# Fitting a nanobody to the helices of RsbW

The helical site on anti-sigma B factor RsbW, from an unclassified Actinomycetota bacterium, poses a mixed chemical problem: charged side chains that favor water lie beside nonpolar ones that favor burial. The binder here is a 114-residue nanobody. All structures and binding effects are computed estimates, awaiting confirmation by experiment.

Target sequence: MDDYVKIDIPAKAEFVSLGRLALSGLLRSRGGYSEDALDDLKLALTEACSNSVRHAYDHDEGQVHLEFTVHSDRVTLLIRDEGGGFHEEDDDCPECRGFDGLHLAEGGMGMSIIRAVVDGFDLQKPNGGGTVLILTKHRDL

Starting nanobody: QVQLVETGGGLVQPGGSLRLSCTASGFISRFILVTWYRQAPGKQRELVAVIVPKTDLTNYTDSVRGRFTISRDNTKNMVYLQMNSLKPEDTAVYYCNVWLSDSWGQGTQVTVSS

A model of the two together, with the target as the first chain:
Amino acid sequence: MDDYVKIDIPAKAEFVSLGRLALSGLLRSRGGYSEDALDDLKLALTEACSNSVRHAYDHDEGQVHLEFTVHSDRVTLLIRDEGGGFHEEDDDCPECRGFDGLHLAEGGMGMSIIRAVVDGFDLQKPNGGGTVLILTKHRDL
Amino acid sequence: QVQLVETGGGLVQPGGSLRLSCTASGFISRFILVTWYRQAPGKQRELVAVIVPKTDLTNYTDSVRGRFTISRDNTKNMVYLQMNSLKPEDTAVYYCNVWLSDSWGQGTQVTVSS
């Protein structure tokens, strides 16, 4: 039977650390993941949540929904928000142009960095809005 | 806590080059991320470049892409920022840091002027 943890955190930068602690605690108690793999997963989680925090920042407040599923051979992280992404990109907004260049001011790194540290990557944009990112990392111990 | 030391700054003319160095009190290869930031007078500190030591993946803010190169040398336990084609807008104090550290070094001043 797979272990499953679901956590909803406020879409604020200070709560991303709670998600990292939960992930670390879950995987350390289960075993099967090296410190390097844990660091990769914490980086990927932080980047994914930072994208969601930026979306909610543009639309007042919201939540980031985290689901950790530990399988026999891998862990899957699901990161979901209900934000709309960028609005008026057609308006030639200077802050909107600079936004992509700040991939890691306080933990925001581009999707290419997430892809580089995980084994599986799936990005979905449901018709009802929001973003769902599904990340997978295999056991290495 | 991580101790960080930046060196290599100085005065240079527009179009010139400088190489900044960053050392840390731990092994660079064990950090998740190493970053360079800069802060111009009266401005907020801004990201310049980042490296993931494990994979050597790098990224840059748009204003320096193609001109600056971040790299590392594990045998010397150093991270470098090679800065080419410098412009007056690059004038700032440059800092290196590691992911999630609240500790900052003194930084190194880069001044680009005629």

Numbering is sequential along each chain and follows no antibody scheme. Every replacement is made in the current lead, initially the starting nanobody.

## Design 1

Does I32Y/W99R/L100W improve recognition of the target?

Result: No, predicted recognition worsens. In the lead, binder I32 touches target D39 and L43, binder W99 covers target K42, L43 and T46, and binder L100 meets target R20. The variant cannot be placed reliably. Arginine near target K42 could be repelled, but the two enlarged side chains may also matter.

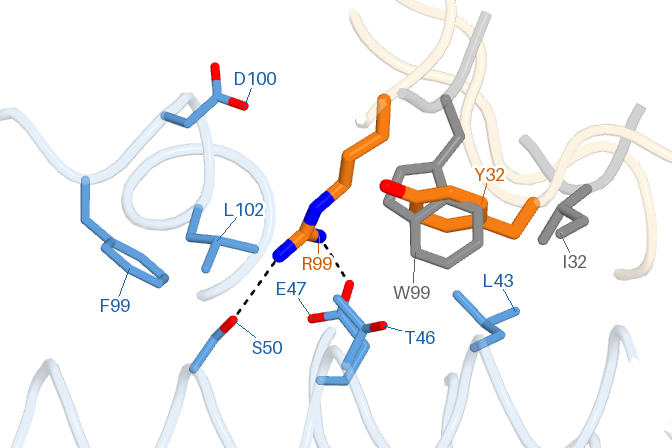
W99R and I32Y near target L43, T46 and E47, with old side chains gray, new ones orange and target residues blue. Here and below, any dashes link polar atoms that lie close in one sampled model; the text goes by what most predictions agree on, which may be fewer bonds.

## Design 2

How would binding shift if the nanobody took on I32V/V50I/K54Y?

Result: It is predicted to weaken. In the lead's CDR2 loop, V50 rests on target M109 and K54 forms a salt bridge with target D40. Tyrosine cannot supply that charge, a plausible cost, although the variant's own contacts are uncertain.

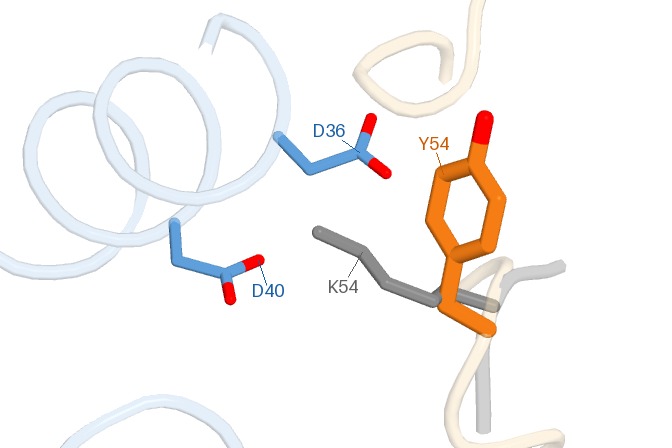
K54Y beside target D36 and D40, overlaid on the lead's pose.

## Design 3

Is binding impaired by K54Y/W99M/L100I?

Result: Yes, modelled binding is impaired. The binder gives up both the charge facing target D40 and the broad ring against target K42, L43 and T46. Either loss could hurt, and no dependable arrangement emerges to distinguish them.

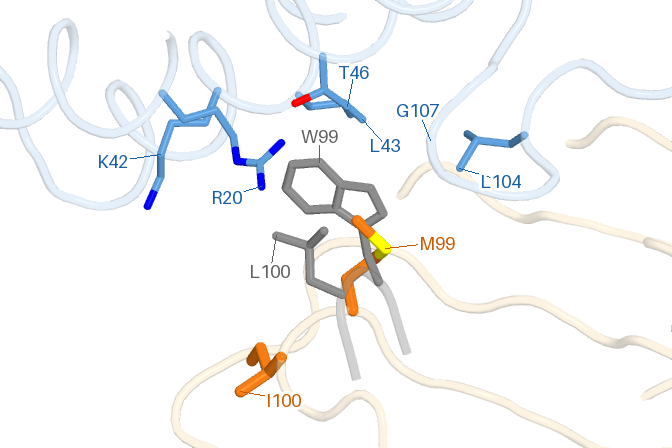
W99M and L100I near target R20, K42, L43 and T46, overlaid on the lead's pose.

## Design 4

Does I32K/L33T/K54L weaken or strengthen the binder's grip?

Result: It weakens the predicted grip. Binder I32 and L33, in CDR1, both lean on target L43 in the lead. Polar replacements may suit that leucine poorly, while K54L removes the charge paired with target D40. The new geometry is unresolved.

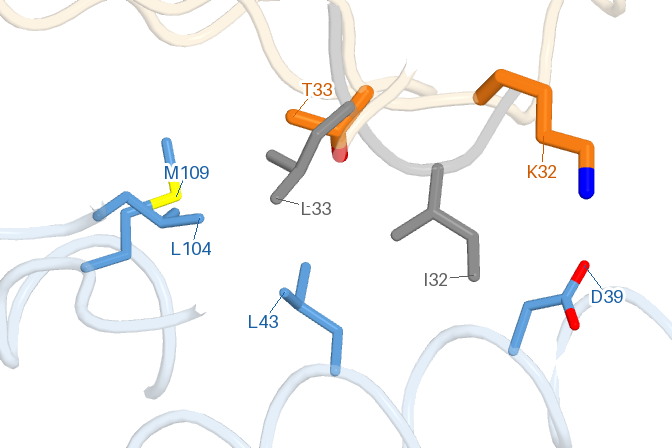
I32K and L33T near target D39, L43 and M109, overlaid on the lead's pose.

## Design 5

With I32L/V50F/N59S in the binder, would the complex be more or less stable?

Result: Less stable, by computation. Binder N59 has no steady partner in the lead, whereas I32 meets target D39 and L43, and binder V50 meets target M109. Altered branching or a bulky ring might spoil that fit, but there is no trustworthy pose to check.

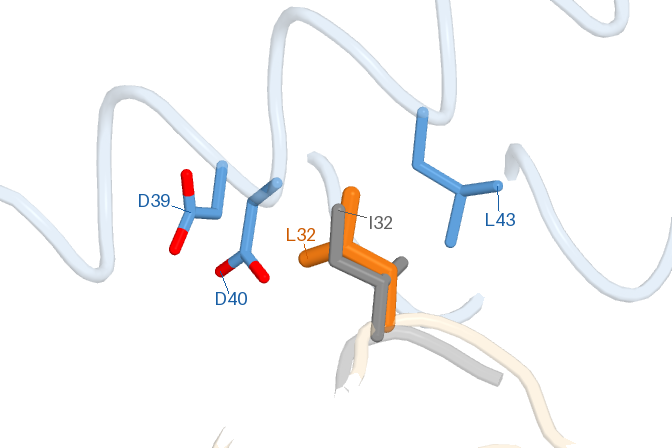
I32L beside target D39, D40 and L43.

## Design 6

Would swapping the current lead for the I32L/L33W/L57K variant improve binding?

Result: No, a setback is predicted. The lead sets L33 against target L43 and its own L57 against target I113. Tryptophan may crowd the first contact and lysine may bring charge into the second, though where this variant sits is unclear.

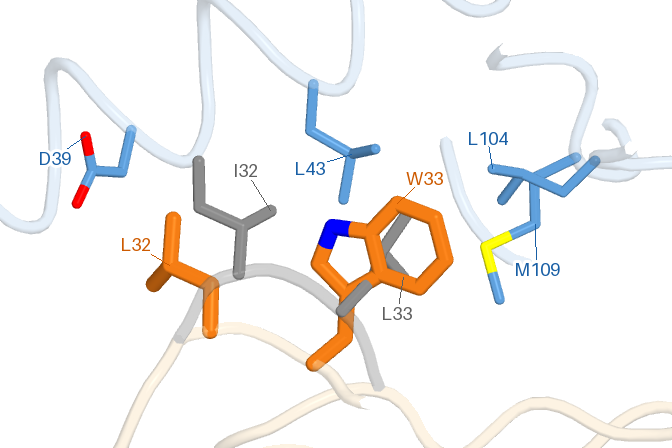
L33W and I32L near target D39, L43 and M109, overlaid on the lead's pose.

## Design 7

Does L33M/V50L confer better recognition of the target?

Result: No, predicted recognition is about the same, so the lead stays. As the binder shifts, its residue 33 moves from target L43 to M109, and its residue 50 from target M109 to F99. One set of nonpolar contacts seems to substitute for another.

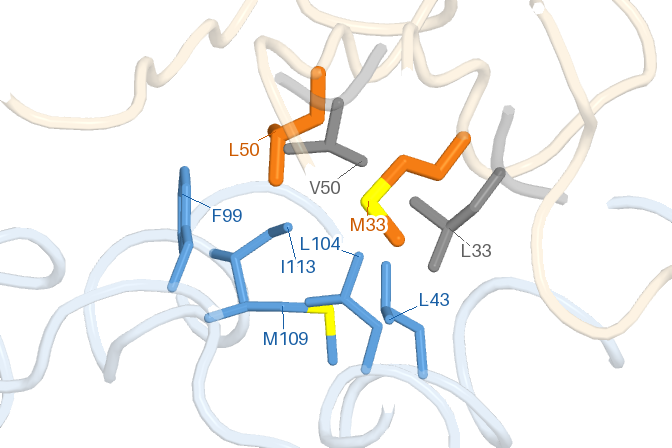
L33M and V50L among target L43, F99 and M109.

## Design 8

How would binding respond to L33V/L57W/L100F?

Result: It is expected to weaken. The three binder leucines touch target L43, I113 and R20, respectively. All the replacements are hydrophobic, yet the variant finds no convincing placement, suggesting that size and shape matter too.

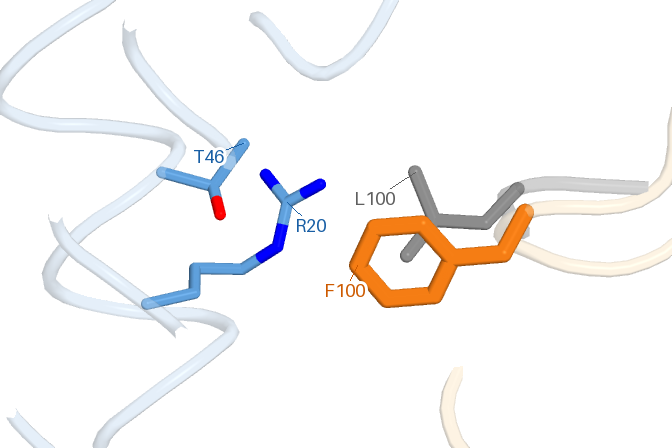
L100F near target R20 and T46, overlaid on the lead's pose.

## Design 9

Does L33M/N59I impair binding?

Result: Yes, predicted binding suffers. Binder L33 contacts target L43 in the lead, and binder N59 has no regular partner. L33M is tolerated alongside V50L in design 7, so N59I or the absence of V50L may be responsible. With the new pose uncertain, contacts offer no explanation.

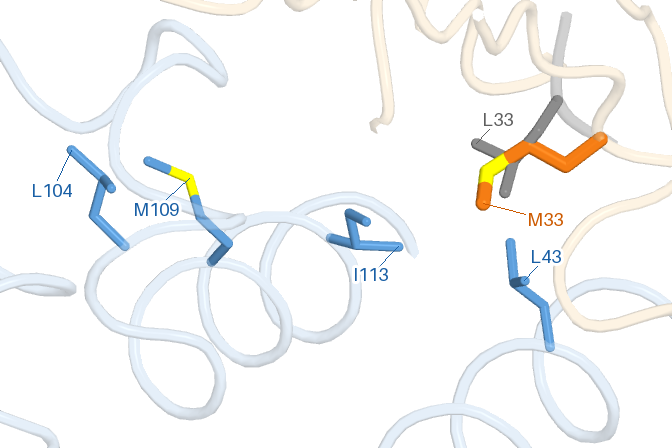
L33M among target L43, L104, M109 and I113.

## Design 10

Does V50S/V52Y/K54R loosen or tighten the binder's hold?

Result: It tightens the predicted hold, and this becomes the current lead. Where binder V52 has no consistent contact, Y52 hydrogen-bonds to target D40 and lies against L43, I113 and V117. Tyrosine's hydroxyl and ring appear well matched to this boundary between acidic and nonpolar surface. Binder R54 keeps the salt bridge to target D40 and touches D36, though it approaches the like charge of target K137. Binder S50 still meets target M109.

The pose shifts: binder R30 gains salt bridges to target D36 and D39, while binder I32 and L33 leave target L43. No single replacement can take the credit.

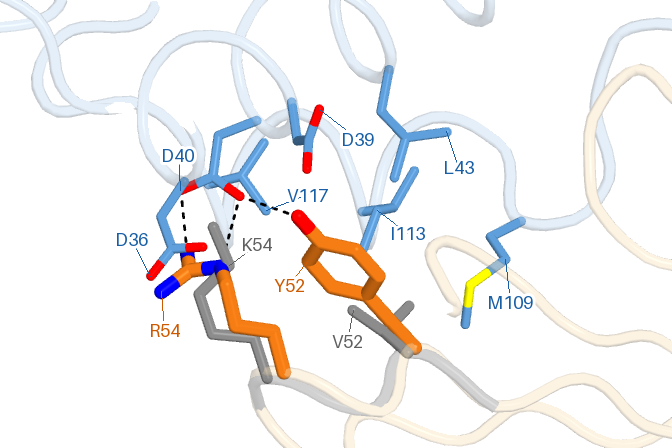
V52Y and K54R near target D36, D40, L43, I113 and V117.

## Design 11

Would R30N/R54N/N59M make the complex more or less stable?

Result: Far less stable in the prediction, with no reliable pose. The lead's R30 and R54 pair with target D36, D39 and D40, and its N59 now touches target M109. Neutral asparagines cannot form salt bridges, which probably contributes to the drop.

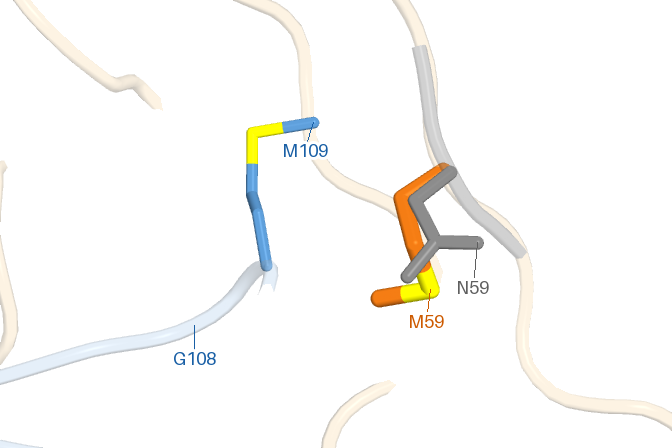
N59M near target G108 and M109, overlaid on the lead's pose.

## Design 12

Would the R30K/R54K/L57Y variant improve on the current lead?

Result: No, it is a large predicted setback. Lysines retain the charge facing target D36, D39 and D40, but lack arginine's reach and forked hydrogen-bonding group. Tyrosine might also fit poorly where binder L57 meets target M109, I113 and A116. The placement is too uncertain to say which matters.

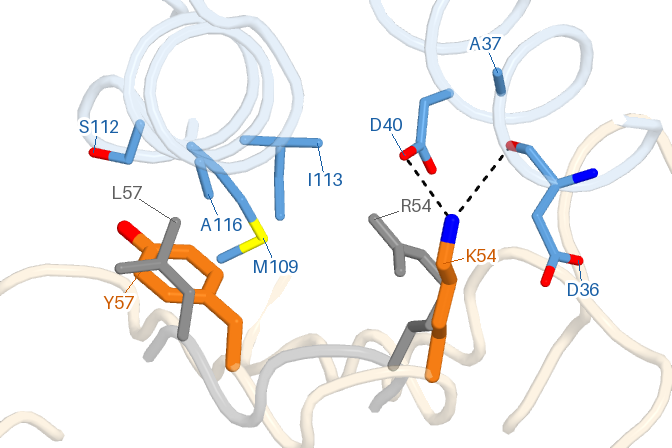
L57Y and R54K near target D36, D40, I113 and A116.

## Design 13

Is the target better recognized with Y52F/R54A/L100Y?

Result: No, computed recognition worsens sharply. The binder loses the hydroxyl and the charge that both engage target D40, and carries a larger residue at the position facing target R20. No clear binding mode emerges, but leaving D40 without those partners is a plausible cause.

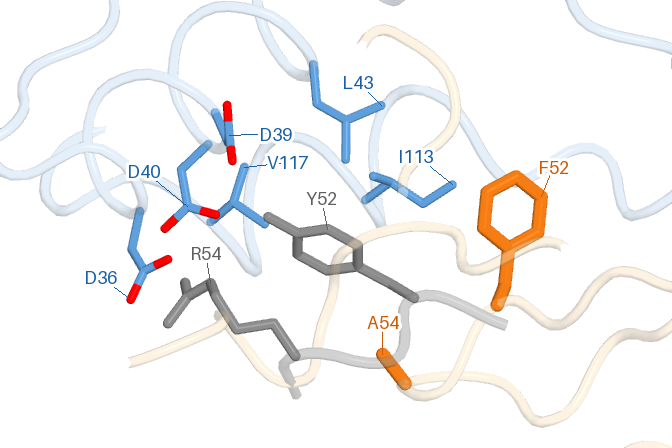
Y52F and R54A near target D36, D40 and L43.

## Design 14

How would binding shift with I32Q/R54H/L57Y?

Result: It is predicted to weaken. In the lead, binder I32 touches target D39 and binder L57 covers target M109, I113 and A116. Histidine, shorter and mostly neutral, is probably a poor substitute for arginine opposite target D40. The variant's contacts remain undetermined, so any of the three could contribute.

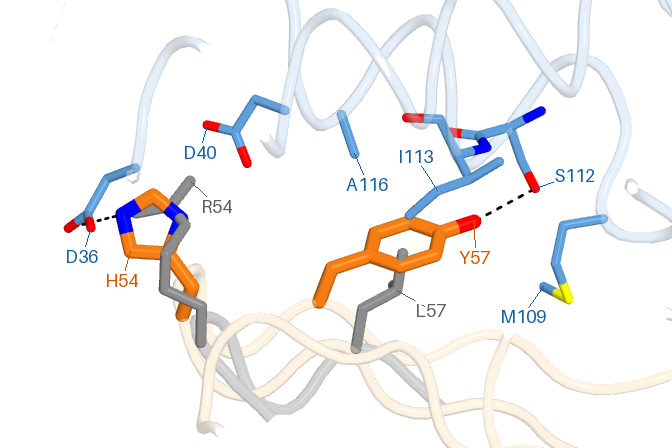
L57Y and R54H near target D36, D40, M109 and I113.

## Design 15

Is binding impaired by S50V/T55V/W99F?

Result: Not at all; predicted binding is greatly enhanced, making this the current lead. Binder V55 reaches target V117, where threonine has no lasting contact, and the restored binder V50 offers target M109 a nonpolar partner. Binder F99 keeps tryptophan's contacts with target K42, L43 and T46 but drops the one with R20.

In the shifted pose, binder L33 moves from target M109 to L43, and framework residue L47 picks up target M109. Binder Y52 leaves target I113, and binder R54 moves clear of target K137. Better nonpolar fit and less repulsion may together explain the gain.

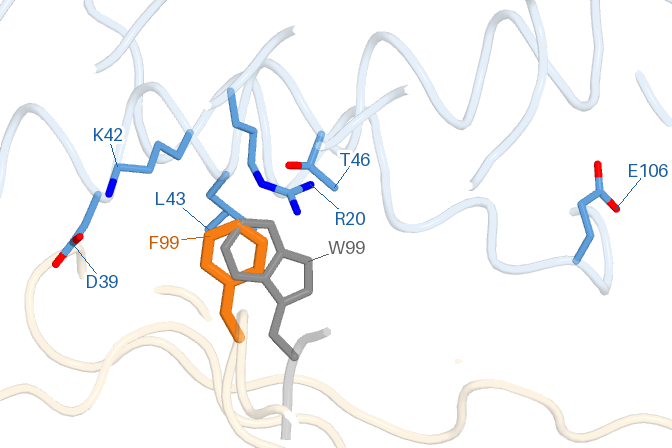
W99F near target R20, K42, L43 and T46.

## Design 16

Does F31L/S101V weaken or strengthen the grip on the target?

Result: It strengthens the modelled grip, and both replacements join the current lead. Neither binder position touches the target consistently, before or after, so contacts do not explain the gain. An effect on the shape of CDR1 or CDR3 is possible.

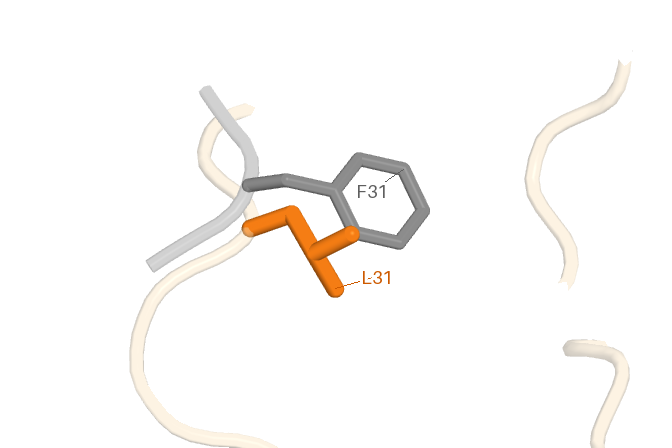
F31L, with no target residue close enough to be drawn.

## Design 17

If I32L/Y52L/P53A went into the binder, would the complex be more or less stable?

Result: Much less stable, as computed. Binder L32 adds target L43 to its D39 contact, and binder position 53 still has no steady partner. Binder L52 keeps target L43 and trades V117 for I113, but cannot hydrogen-bond to D40. Binder R54 loses a salt bridge with target D36 and nears K137 again, while binder V55 and L57 lose target V117 and A116, respectively. Removing the tyrosine, the rigid proline or both may unsettle CDR2.

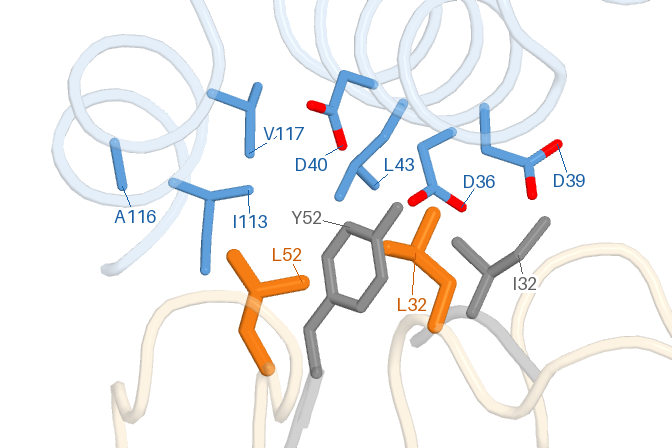
Y52L and I32L near target D39, D40, L43, I113 and V117.

## What this target wants from a binder

Design 16 is the best overall, with far better predicted binding than the start. It carries F31L/V52Y/K54R/T55V/W99F/S101V.

Final sequence: QVQLVETGGGLVQPGGSLRLSCTASGFISRLILVTWYRQAPGKQRELVAVIYPRVDLTNYTDSVRGRFTISRDNTKNMVYLQMNSLKPEDTAVYYCNVFLVDSWGQGTQVTVSS

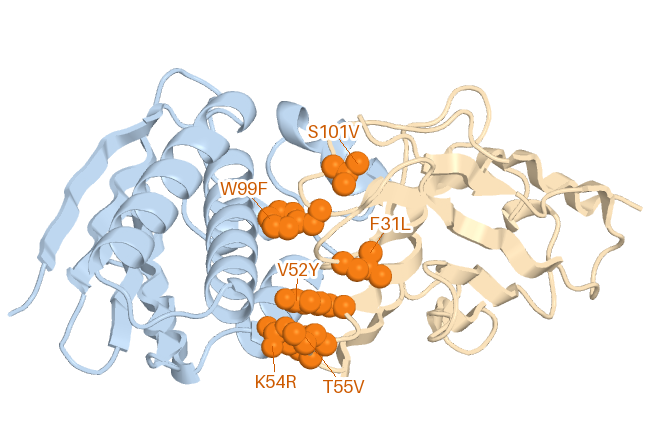
The final complex, with the target pale blue, the binder pale orange and side chains that differ from the start as orange spheres.

The predictions favor arginines at binder positions 30 and 54, facing target D36, D39 and D40, and a tyrosine at 52 that links target D40 to L43 and V117. Binder N59 adds a hydrogen bond to target S112.

Around these, they favor moderately sized nonpolar side chains. Naming the binder first in each pair, L33 covers L43 and I113, L47 and V50 cover M109, V55 meets V117, and L57 meets I113 and A116. F99 lies across K42, L43 and T46, with I32 against D39 and L100 against R20. Binder L31 and V101 are favored as a pair, without a clear structural reason.

The predictions argue against neutralizing the arginines, assuming lysine can stand in for them, removing the tyrosine's hydroxyl, replacing I32, or putting large rings at binder positions 33, 57 and 100. Each warning comes from combined replacements, so none is established for one position alone.